Ranking nanobody variants against a HigA antidote protein

The target was a HigA family addiction module antidote protein from Eubacteriales.

Target sequence: MMDLEPISPGEILQEEFLNPLNITAYRLAKEIHIPQSRISDILSGKRGITADTAMRFAMYFGTTPQFWLNIQNQYDLDMLKVSGKIVNMSDIRPYNLMQG

Starting nanobody, numbered sequentially rather than by an antibody scheme: QVQLVETGGGLVQPGGSLRLSCAASGFTRHLLIMGWARQVPGKGLEWVSRIDYFGETDYQDSVKGRFTISRDNAKSTVYLQMNSLKPEDTAVYYCAKVDGGGPLHADLWGQGTQVTVSS

The predicted pose of the binder on its target:
Amino acid sequence: MMDLEPISPGEILQEEFLNPLNITAYRLAKEIHIPQSRISDILSGKRGITADTAMRFAMYFGTTPQFWLNIQNQYDLDMLKVSGKIVNMSDIRPYNLMQG
Amino acid sequence: QVQLVETGGGLVQPGGSLRLSCAASGFTRHLLIMGWARQVPGKGLEWVSRIDYFGETDYQDSVKGRFTISRDNAKSTVYLQMNSLKPEDTAVYYCAKVDGGGPLHADLWGQGTQVTVSS
């Protein structure tokens, strides 16, 4: 689980994959056959990772597609927490079958 | 000082079990993908198993059903439970921090622990 400092999928892509492997965003986009703007947007945080992108990253880097989707899902939940939007949900009560 | 330290190797009879541990220390980031590789005598290095931060696993076909990789993220520790051991499993087992370069592309390796399966 990502802790109190959410790390975006783009930051993980850059820091854990592209930097260690000395791969540019241009080369990545070319080799997985998507527009460079999609990679740039992911790296900057403007775009999330979709199933299509997760599959391409998985094939290229040797991960599962679930790895990338889980990173995105965890980031979205963490950002929801740090943004304060959970306060707007505070009146949602759990369903209870025994309340009958 | 970043390091990976393996423990738990030893001598075991065919059909026996061992549990390897890999303790990670000195890292400033979460270890997203960890794995085990082995150096079989007379052969090259081969991947055994890997596990991502979220618990998703992958195994070499020859160990599926016999080996189980797991991790404790709070302890920065990765485990390999090896059951139904065969002489062909005899190897030096290495823990690795996997980067994005593929099954044997790791940016940090442990020192290794010997597993010997013999009558």

All structures and binding changes below were computed, not measured.

The first variant was H30Y/I33G/D52N, in CDR1 and CDR2. The starting nanobody had no reliable placement on the target, so the old residues had no assignable contacts. Computationally, the variant bound less favorably than the start. It could not be placed either, leaving the drop unexplained, and the start remained the parent sequence, the best design so far.

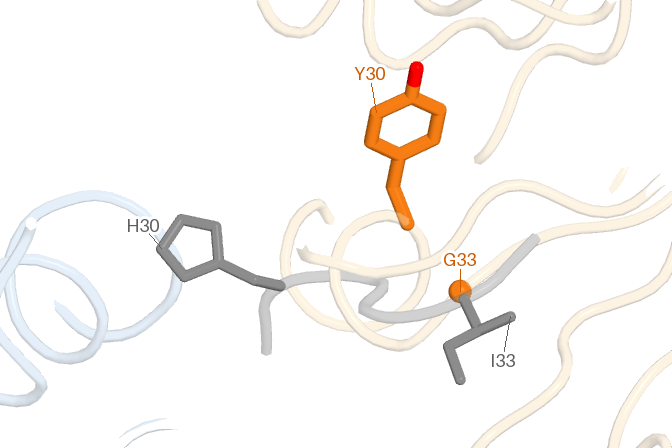
H30Y and I33G, with the old binder laid onto the new pose, old side chains gray and new ones orange; target residues, blue in close-ups, are too distant to appear. Here and below, any dashes link polar atoms that lie close in one sampled model; the text goes by what most predictions agree on, which may be fewer bonds.

Next, L32H/R50K/D99M changed one residue in each CDR, again with no known contacts. Honestly, this mutant looked like a step backward in the prediction. Its position on the target stayed too uncertain to suggest why.

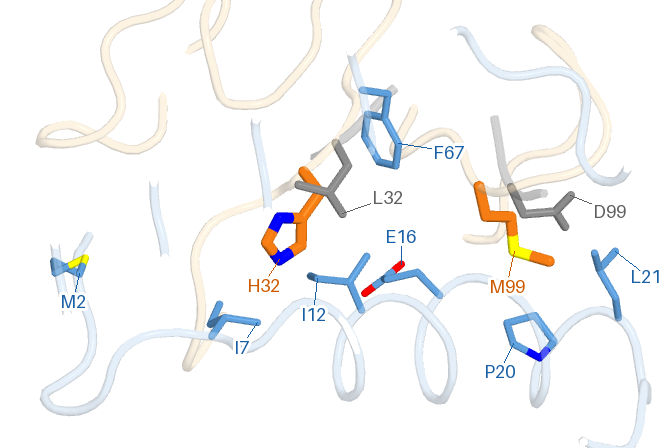
L32H and D99M with target I12, E16, P20, L21 and F67.

D52S/G101L shortened a CDR2 side chain and added one in CDR3 of the same unplaced parent. Relative to the parent sequence, predicted binding deteriorated. There were still no trustworthy contacts to interpret.

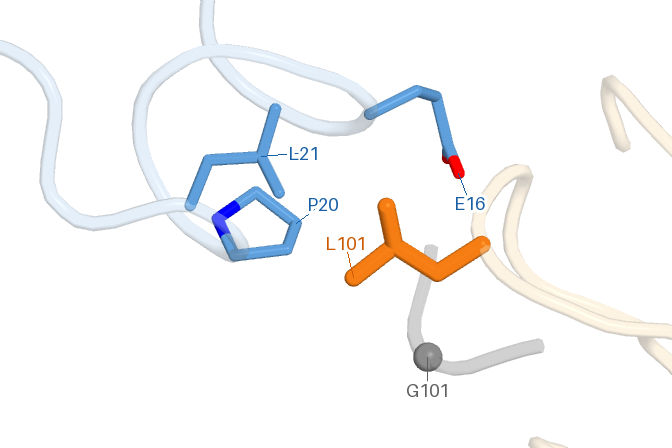
G101L with target E16, P20 and L21, the old binder laid onto the new pose.

H30P/R50E/D99V also spanned all three CDRs, at positions with no established partners. When introduced into this binder, the swaps greatly improved predicted binding, and the variant became the parent sequence. A defined pose appeared, with V99 against target P20 and L21, P30 grazing target I7, and E50 making no consistent contact. Replacing a charged aspartate with valine beside two nonpolar residues plausibly helped, and proline may have stiffened CDR1, but neither swap was tested alone.

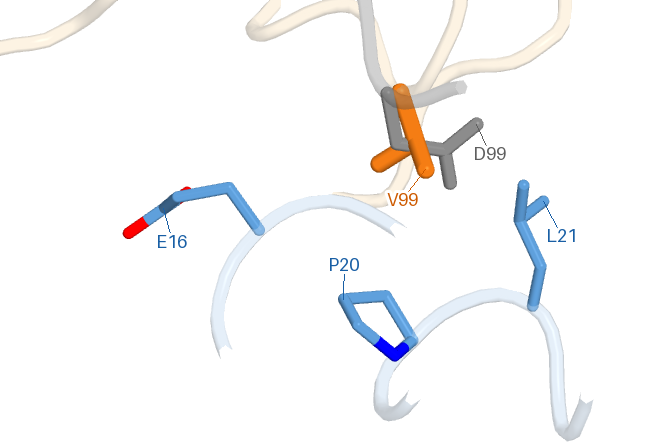
D99V with target E16, P20 and L21.

R29A/F54L replaced a CDR1 arginine that formed a salt bridge with target E11 and a CDR2 phenylalanine that rested on target F67, N70 and I71. Computationally, this binder bound far less favorably than the parent sequence. The defined pose was lost. Alanine cannot form a salt bridge and leucine lacks a flat aromatic face, so either swap could have been responsible.

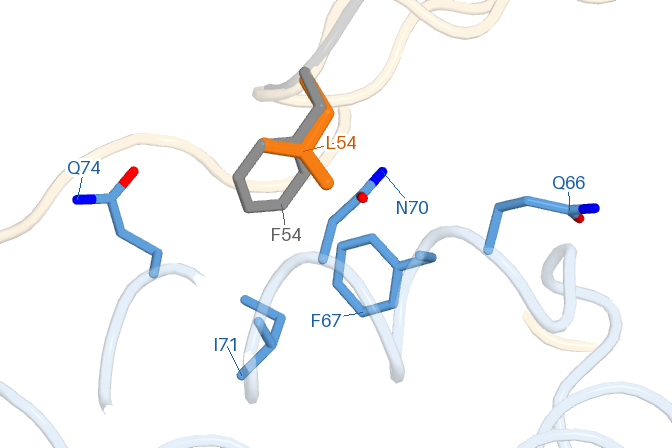
F54L with target F67, N70 and I71, laid onto the parent's pose.

F54L/G100A repeated the swap against target F67, N70 and I71, and added a methyl group at a CDR3 glycine that brushed target F17 and F61. The modelled mutant looked like a big step backward, and it had no dependable placement. Two large losses sharing F54L suggested that the ring mattered, although both included another swap.

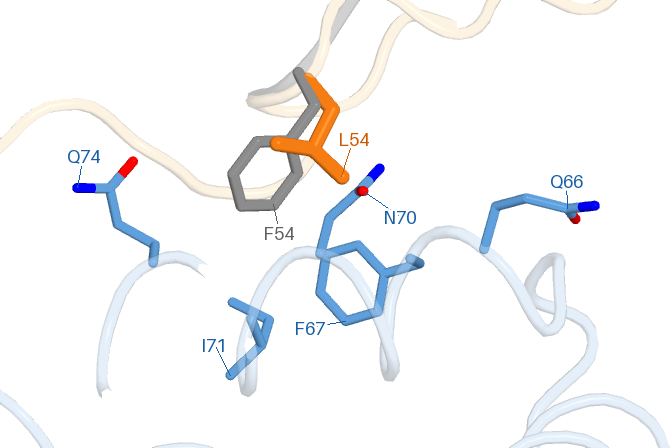
F54L on the parent's pose, beside target Q66, F67, N70, I71 and Q74.

R29K/I33W/V99L altered three contacts: R29 with target E11, CDR1 residue I33 with target F67, and CDR3 residue V99 with target P20 and L21. Against the parent sequence, predicted binding deteriorated sharply. No convincing complex formed. Tryptophan and leucine may have been too large for spots occupied by compact, beta-branched residues, or lysine may have served less well than arginine.

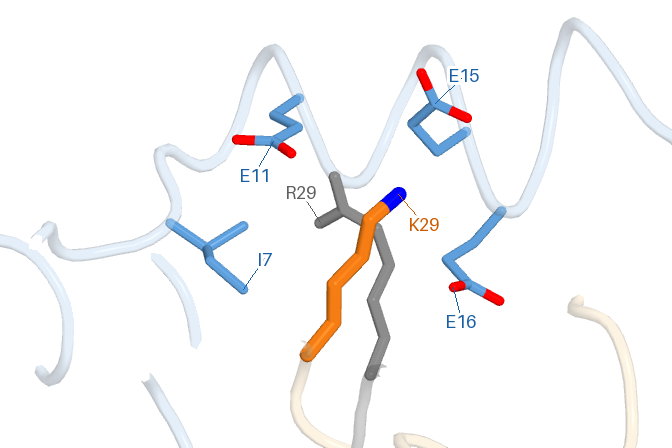
R29K with target I7, E11, E15 and E16.

L32M/D52H changed two neighbors of target F67, one in CDR1 and one in CDR2; L32 also touched target I12 and E16. Together, the swaps severely impaired predicted binding. The pose became uncertain. Histidine was the more drastic change, putting a ring in place of a small acid, but this variant alone could not assign the blame.

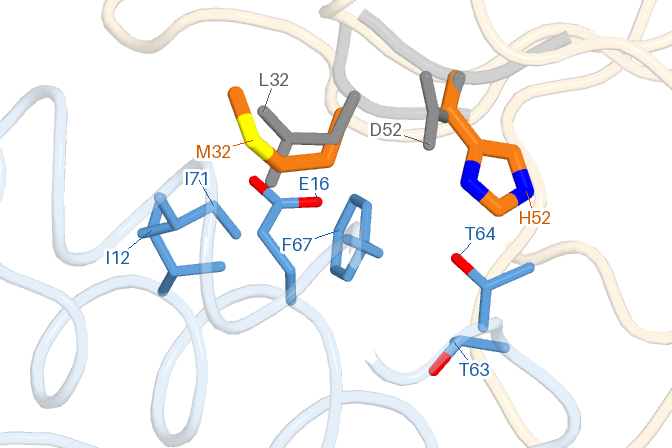
L32M and D52H with target I12, E16, T63, T64, F67 and I71.

G100M/G101L put large side chains on two CDR3 glycines. G100 had lightly contacted target F17 and F61, while G101 made a hydrogen bond with target F61, backbone to backbone. Computationally, the variant bound much less favorably than the parent sequence, and it lacked a settled pose. Glycine allows backbone angles that other residues resist, so the loop may have lost the shape needed for that bond.

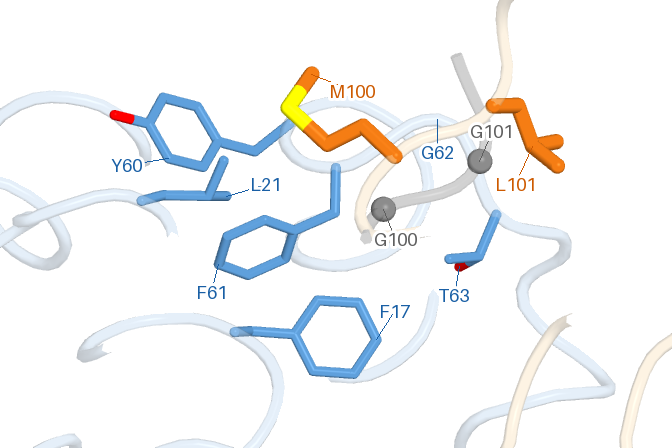
G100M and G101L with target F17, L21, F61 and G62.

L32M/E50R changed the leucine lying against target I12, E16 and F67, and returned E50, which had no regular partner, to the starting arginine. This mutant looked like an improvement in the prediction and became the parent sequence. M32 contacted target I12, F67 and I71, R50 donated a hydrogen bond to the backbone of target G62, and both R29 and P30 settled against target I7. Arginine can reach and bond to a backbone carbonyl, which a charged glutamate cannot, and flexible methionine may have fitted the nonpolar patch well. Their shares of the gain were not separable, but in hindsight D52H looked the likelier culprit in L32M/D52H.

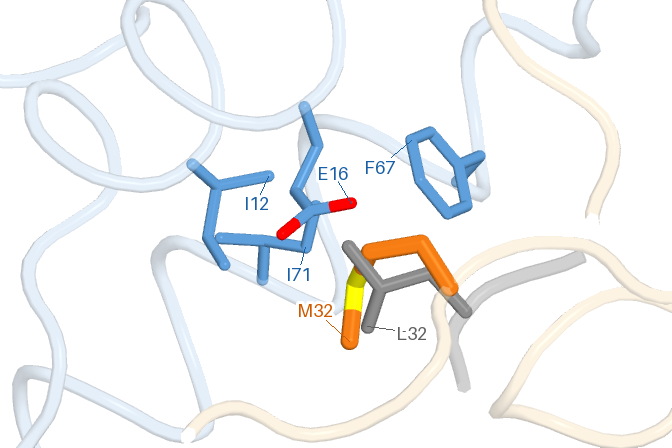
L32M with target I12, E16, F67 and I71.

Then came R29Y/G100I. R29 now lay along target I7, E11 and E15, with salt bridges to E15 and E16, while G100 skimmed target E16, F17, L21 and F61. Relative to the new parent sequence, computed binding deteriorated badly. The nanobody could no longer be placed reliably. Losing a positive charge beside three glutamates was a plausible cause, though isoleucine may also have disturbed CDR3.

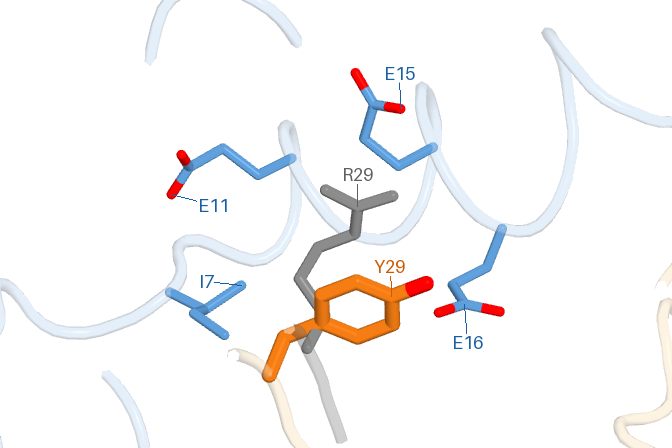
R29Y with target I7, E11, E15 and E16.

I33R/G101E introduced charges where I33 met target F67 and G101 bonded to the backbone of target F61. In this binder, the pair strongly impaired predicted binding. No credible pose remained. Burying an unpaired charge near aromatic side chains is costly, which could have applied at either site.

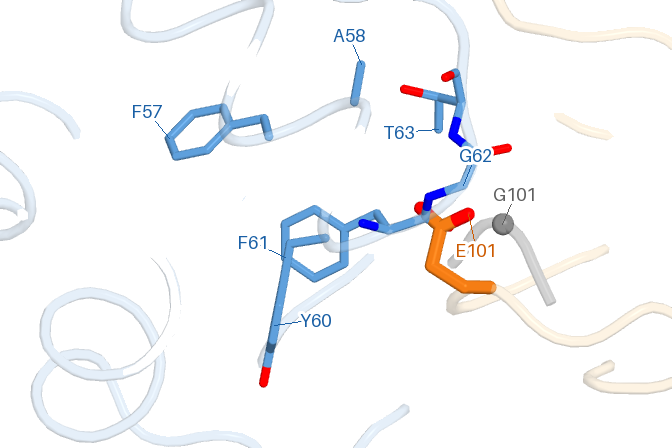
G101E with target Y60, F61, G62 and T63, laid onto the parent's pose.

R29Y/P30L replaced the arginine bridging to target E15 and E16 and the proline resting on target I7. Computationally, this binder compared very unfavorably with the parent sequence. Its placement was unresolved. A second large loss with R29Y pointed toward the missing charge, although removing proline could also have loosened CDR1.

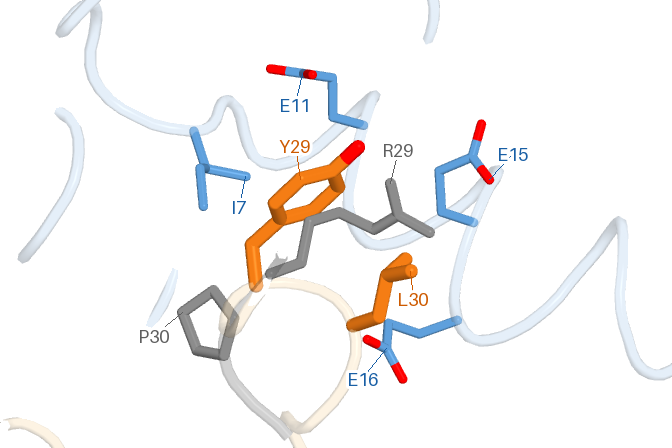
R29Y and P30L with target I7, E11, E15 and E16.

R29K/G101N changed that same salt-bridging arginine and the glycine bonded to target F61. Honestly, the modelled mutant looked like a step backward. The pose survived, however: K29 touched target I7 and formed salt bridges with target E11 and E15, and N101 kept the backbone bond. Glycine was therefore not essential for that bond. The cost may have come from losing the bridge to target E16 or from strain at N101.

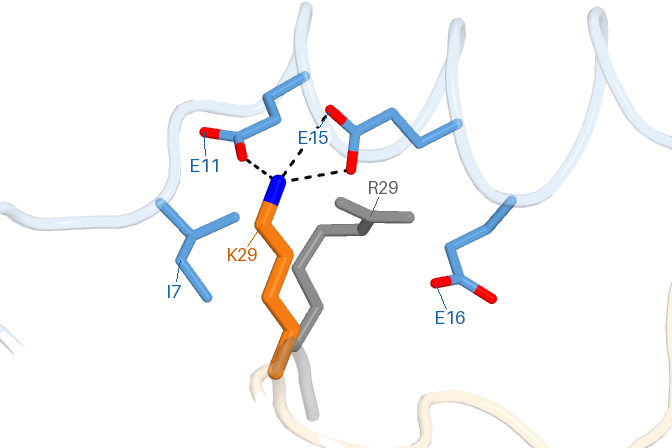
R29K beside target I7, E11, E15 and E16.

M32L/D52N/F54N changed three residues surrounding target F67. M32 also reached target I12 and I71, and F54 reached target N70 and I71. Relative to the parent sequence, predicted binding fell steeply, and no clear pose emerged. Leucine at 32 had supported a pose earlier, so the asparagines were more suspect, particularly the one replacing an aromatic ring.

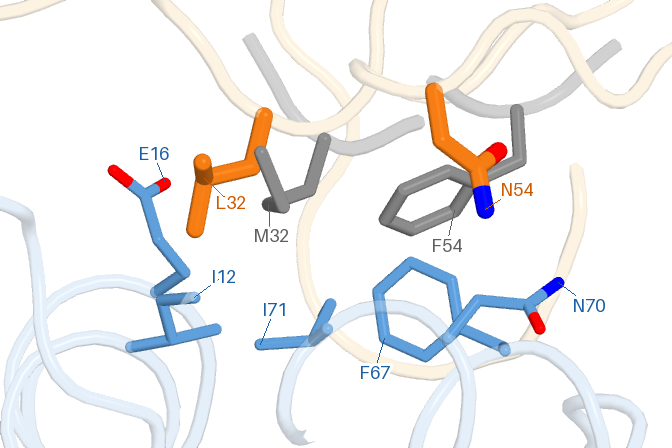
M32L and F54N with target I12, E16, F67, N70 and I71.

G100V/G102N replaced two CDR3 glycines with only glancing contacts, G100 to target E16, F17, L21 and F61, and G102 to target F61. When introduced together, the swaps improved predicted binding, and this became the parent sequence. V100 nestled against target L21 and F61, N102 just reached target F61 and G62, and binder D107 gained a contact with target P20. Valine probably filled nonpolar space that glycine had left open, though N102 may have contributed. Alanine, methionine and isoleucine at 100 had each come with another suspect swap, so those losses had not shown a need for glycine.

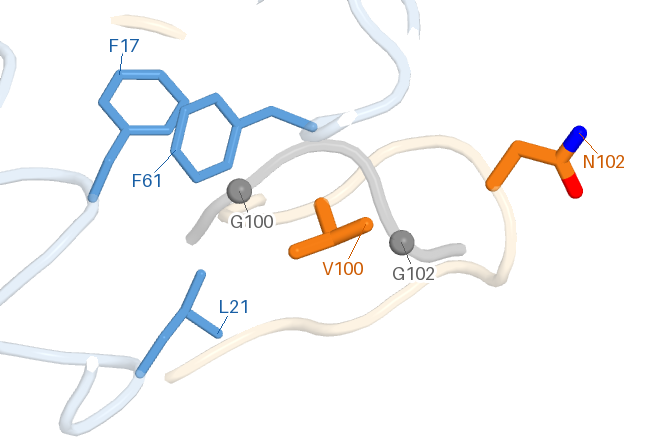
G100V and G102N with target F17, L21 and F61.

I33N/V99K put polar side chains where I33 touched target F67 and V99 touched target P20 and L21. Computationally, the variant bound far less favorably than the parent sequence. It had no reliable pose. Both swaps presumably gave up hydrophobic contact while adding groups that prefer to stay in water.

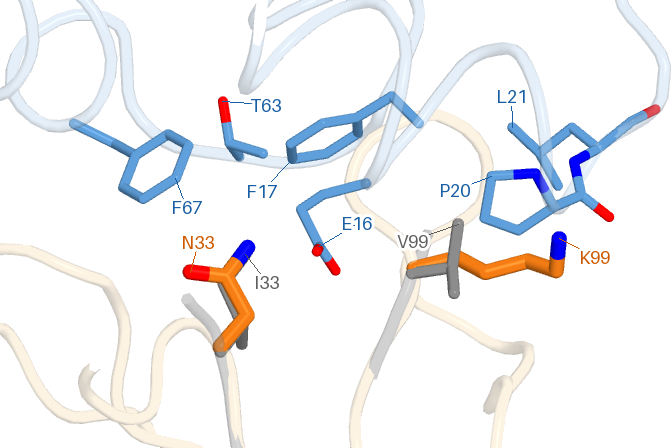
I33N and V99K with target P20, L21, T63 and F67, laid onto the parent's pose.

In M32L/V98L/H105I, the old methionine contacted target I12, E16 and F67. In CDR3, V98 had no consistent partner and H105 only grazed target L21. The mutant looked like a major step backward in the prediction. L32 kept the same partners, neither L98 nor I105 held a target contact, and binder R29 lost its salt bridge to target E15. These modest changes did not fully explain so large a drop; an indirect effect on loop shape was possible.

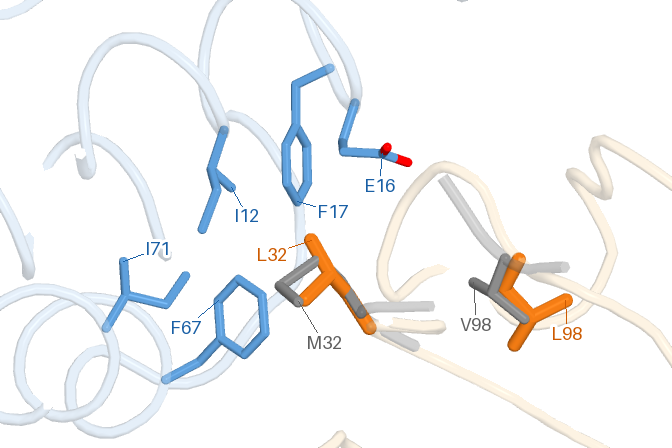
M32L and V98L with target I12, E16, F17, F67 and I71.

R29H/V99N replaced the arginine paired with target E15 and E16 and the valine against target P20 and L21. Compared with the parent sequence, predicted binding deteriorated greatly. The complex was no longer well defined. Histidine is shorter than arginine and mostly uncharged, and asparagine is polar, so both contacts probably suffered.

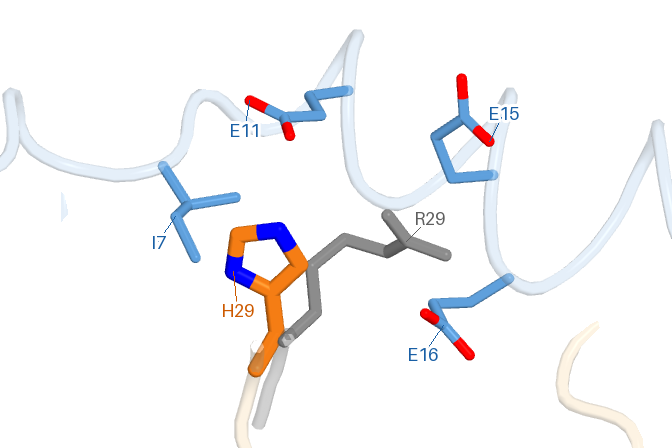
R29H with target I7, E11, E15 and E16, laid onto the parent's pose.

The best design overall was the G100V/G102N variant, which carried H30P/L32M/D99V/G100V/G102N relative to the start, with position 50 back at arginine. Its predicted binding was far better than the start's, and its interface was modelled with moderate confidence.

Final sequence: QVQLVETGGGLVQPGGSLRLSCAASGFTRPLMIMGWARQVPGKGLEWVSRIDYFGETDYQDSVKGRFTISRDNAKSTVYLQMNSLKPEDTAVYYCAKVVVGNPLHADLWGQGTQVTVSS

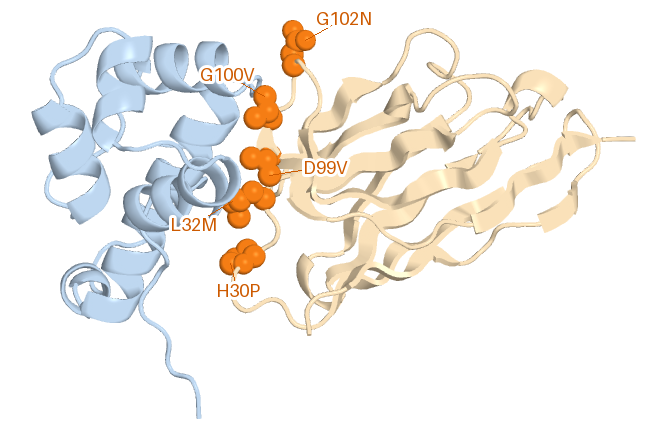
The whole final complex, with the target pale blue, the binder pale orange and side chains that differ from the start as orange spheres.

For this target, the predictions favored nonpolar cover over two patches. Around target F67, that meant binder M32 (leucine also supported a pose), I33 and an aromatic F54, with D52 alongside and P30 nearby on target I7. On target P20, L21 and F61, it meant compact hydrophobic valines at binder 99 and 100, flanked by D107. They also favored positive charge facing the target's glutamates, with binder R29 bridging to E15 and E16 and binder K97 to E16. Glycine at binder 101 suited the backbone bond to target F61, and arginine looked preferable to glutamate at 50, although its bond to target G62 was not among the final contacts.

The predictions argued against removing the charge at binder 29, losing the ring at 54, putting polar or charged residues at 33 or 99, and replacing D52 or G101. Every variant combined several swaps, so each of these single-position preferences remained an inference.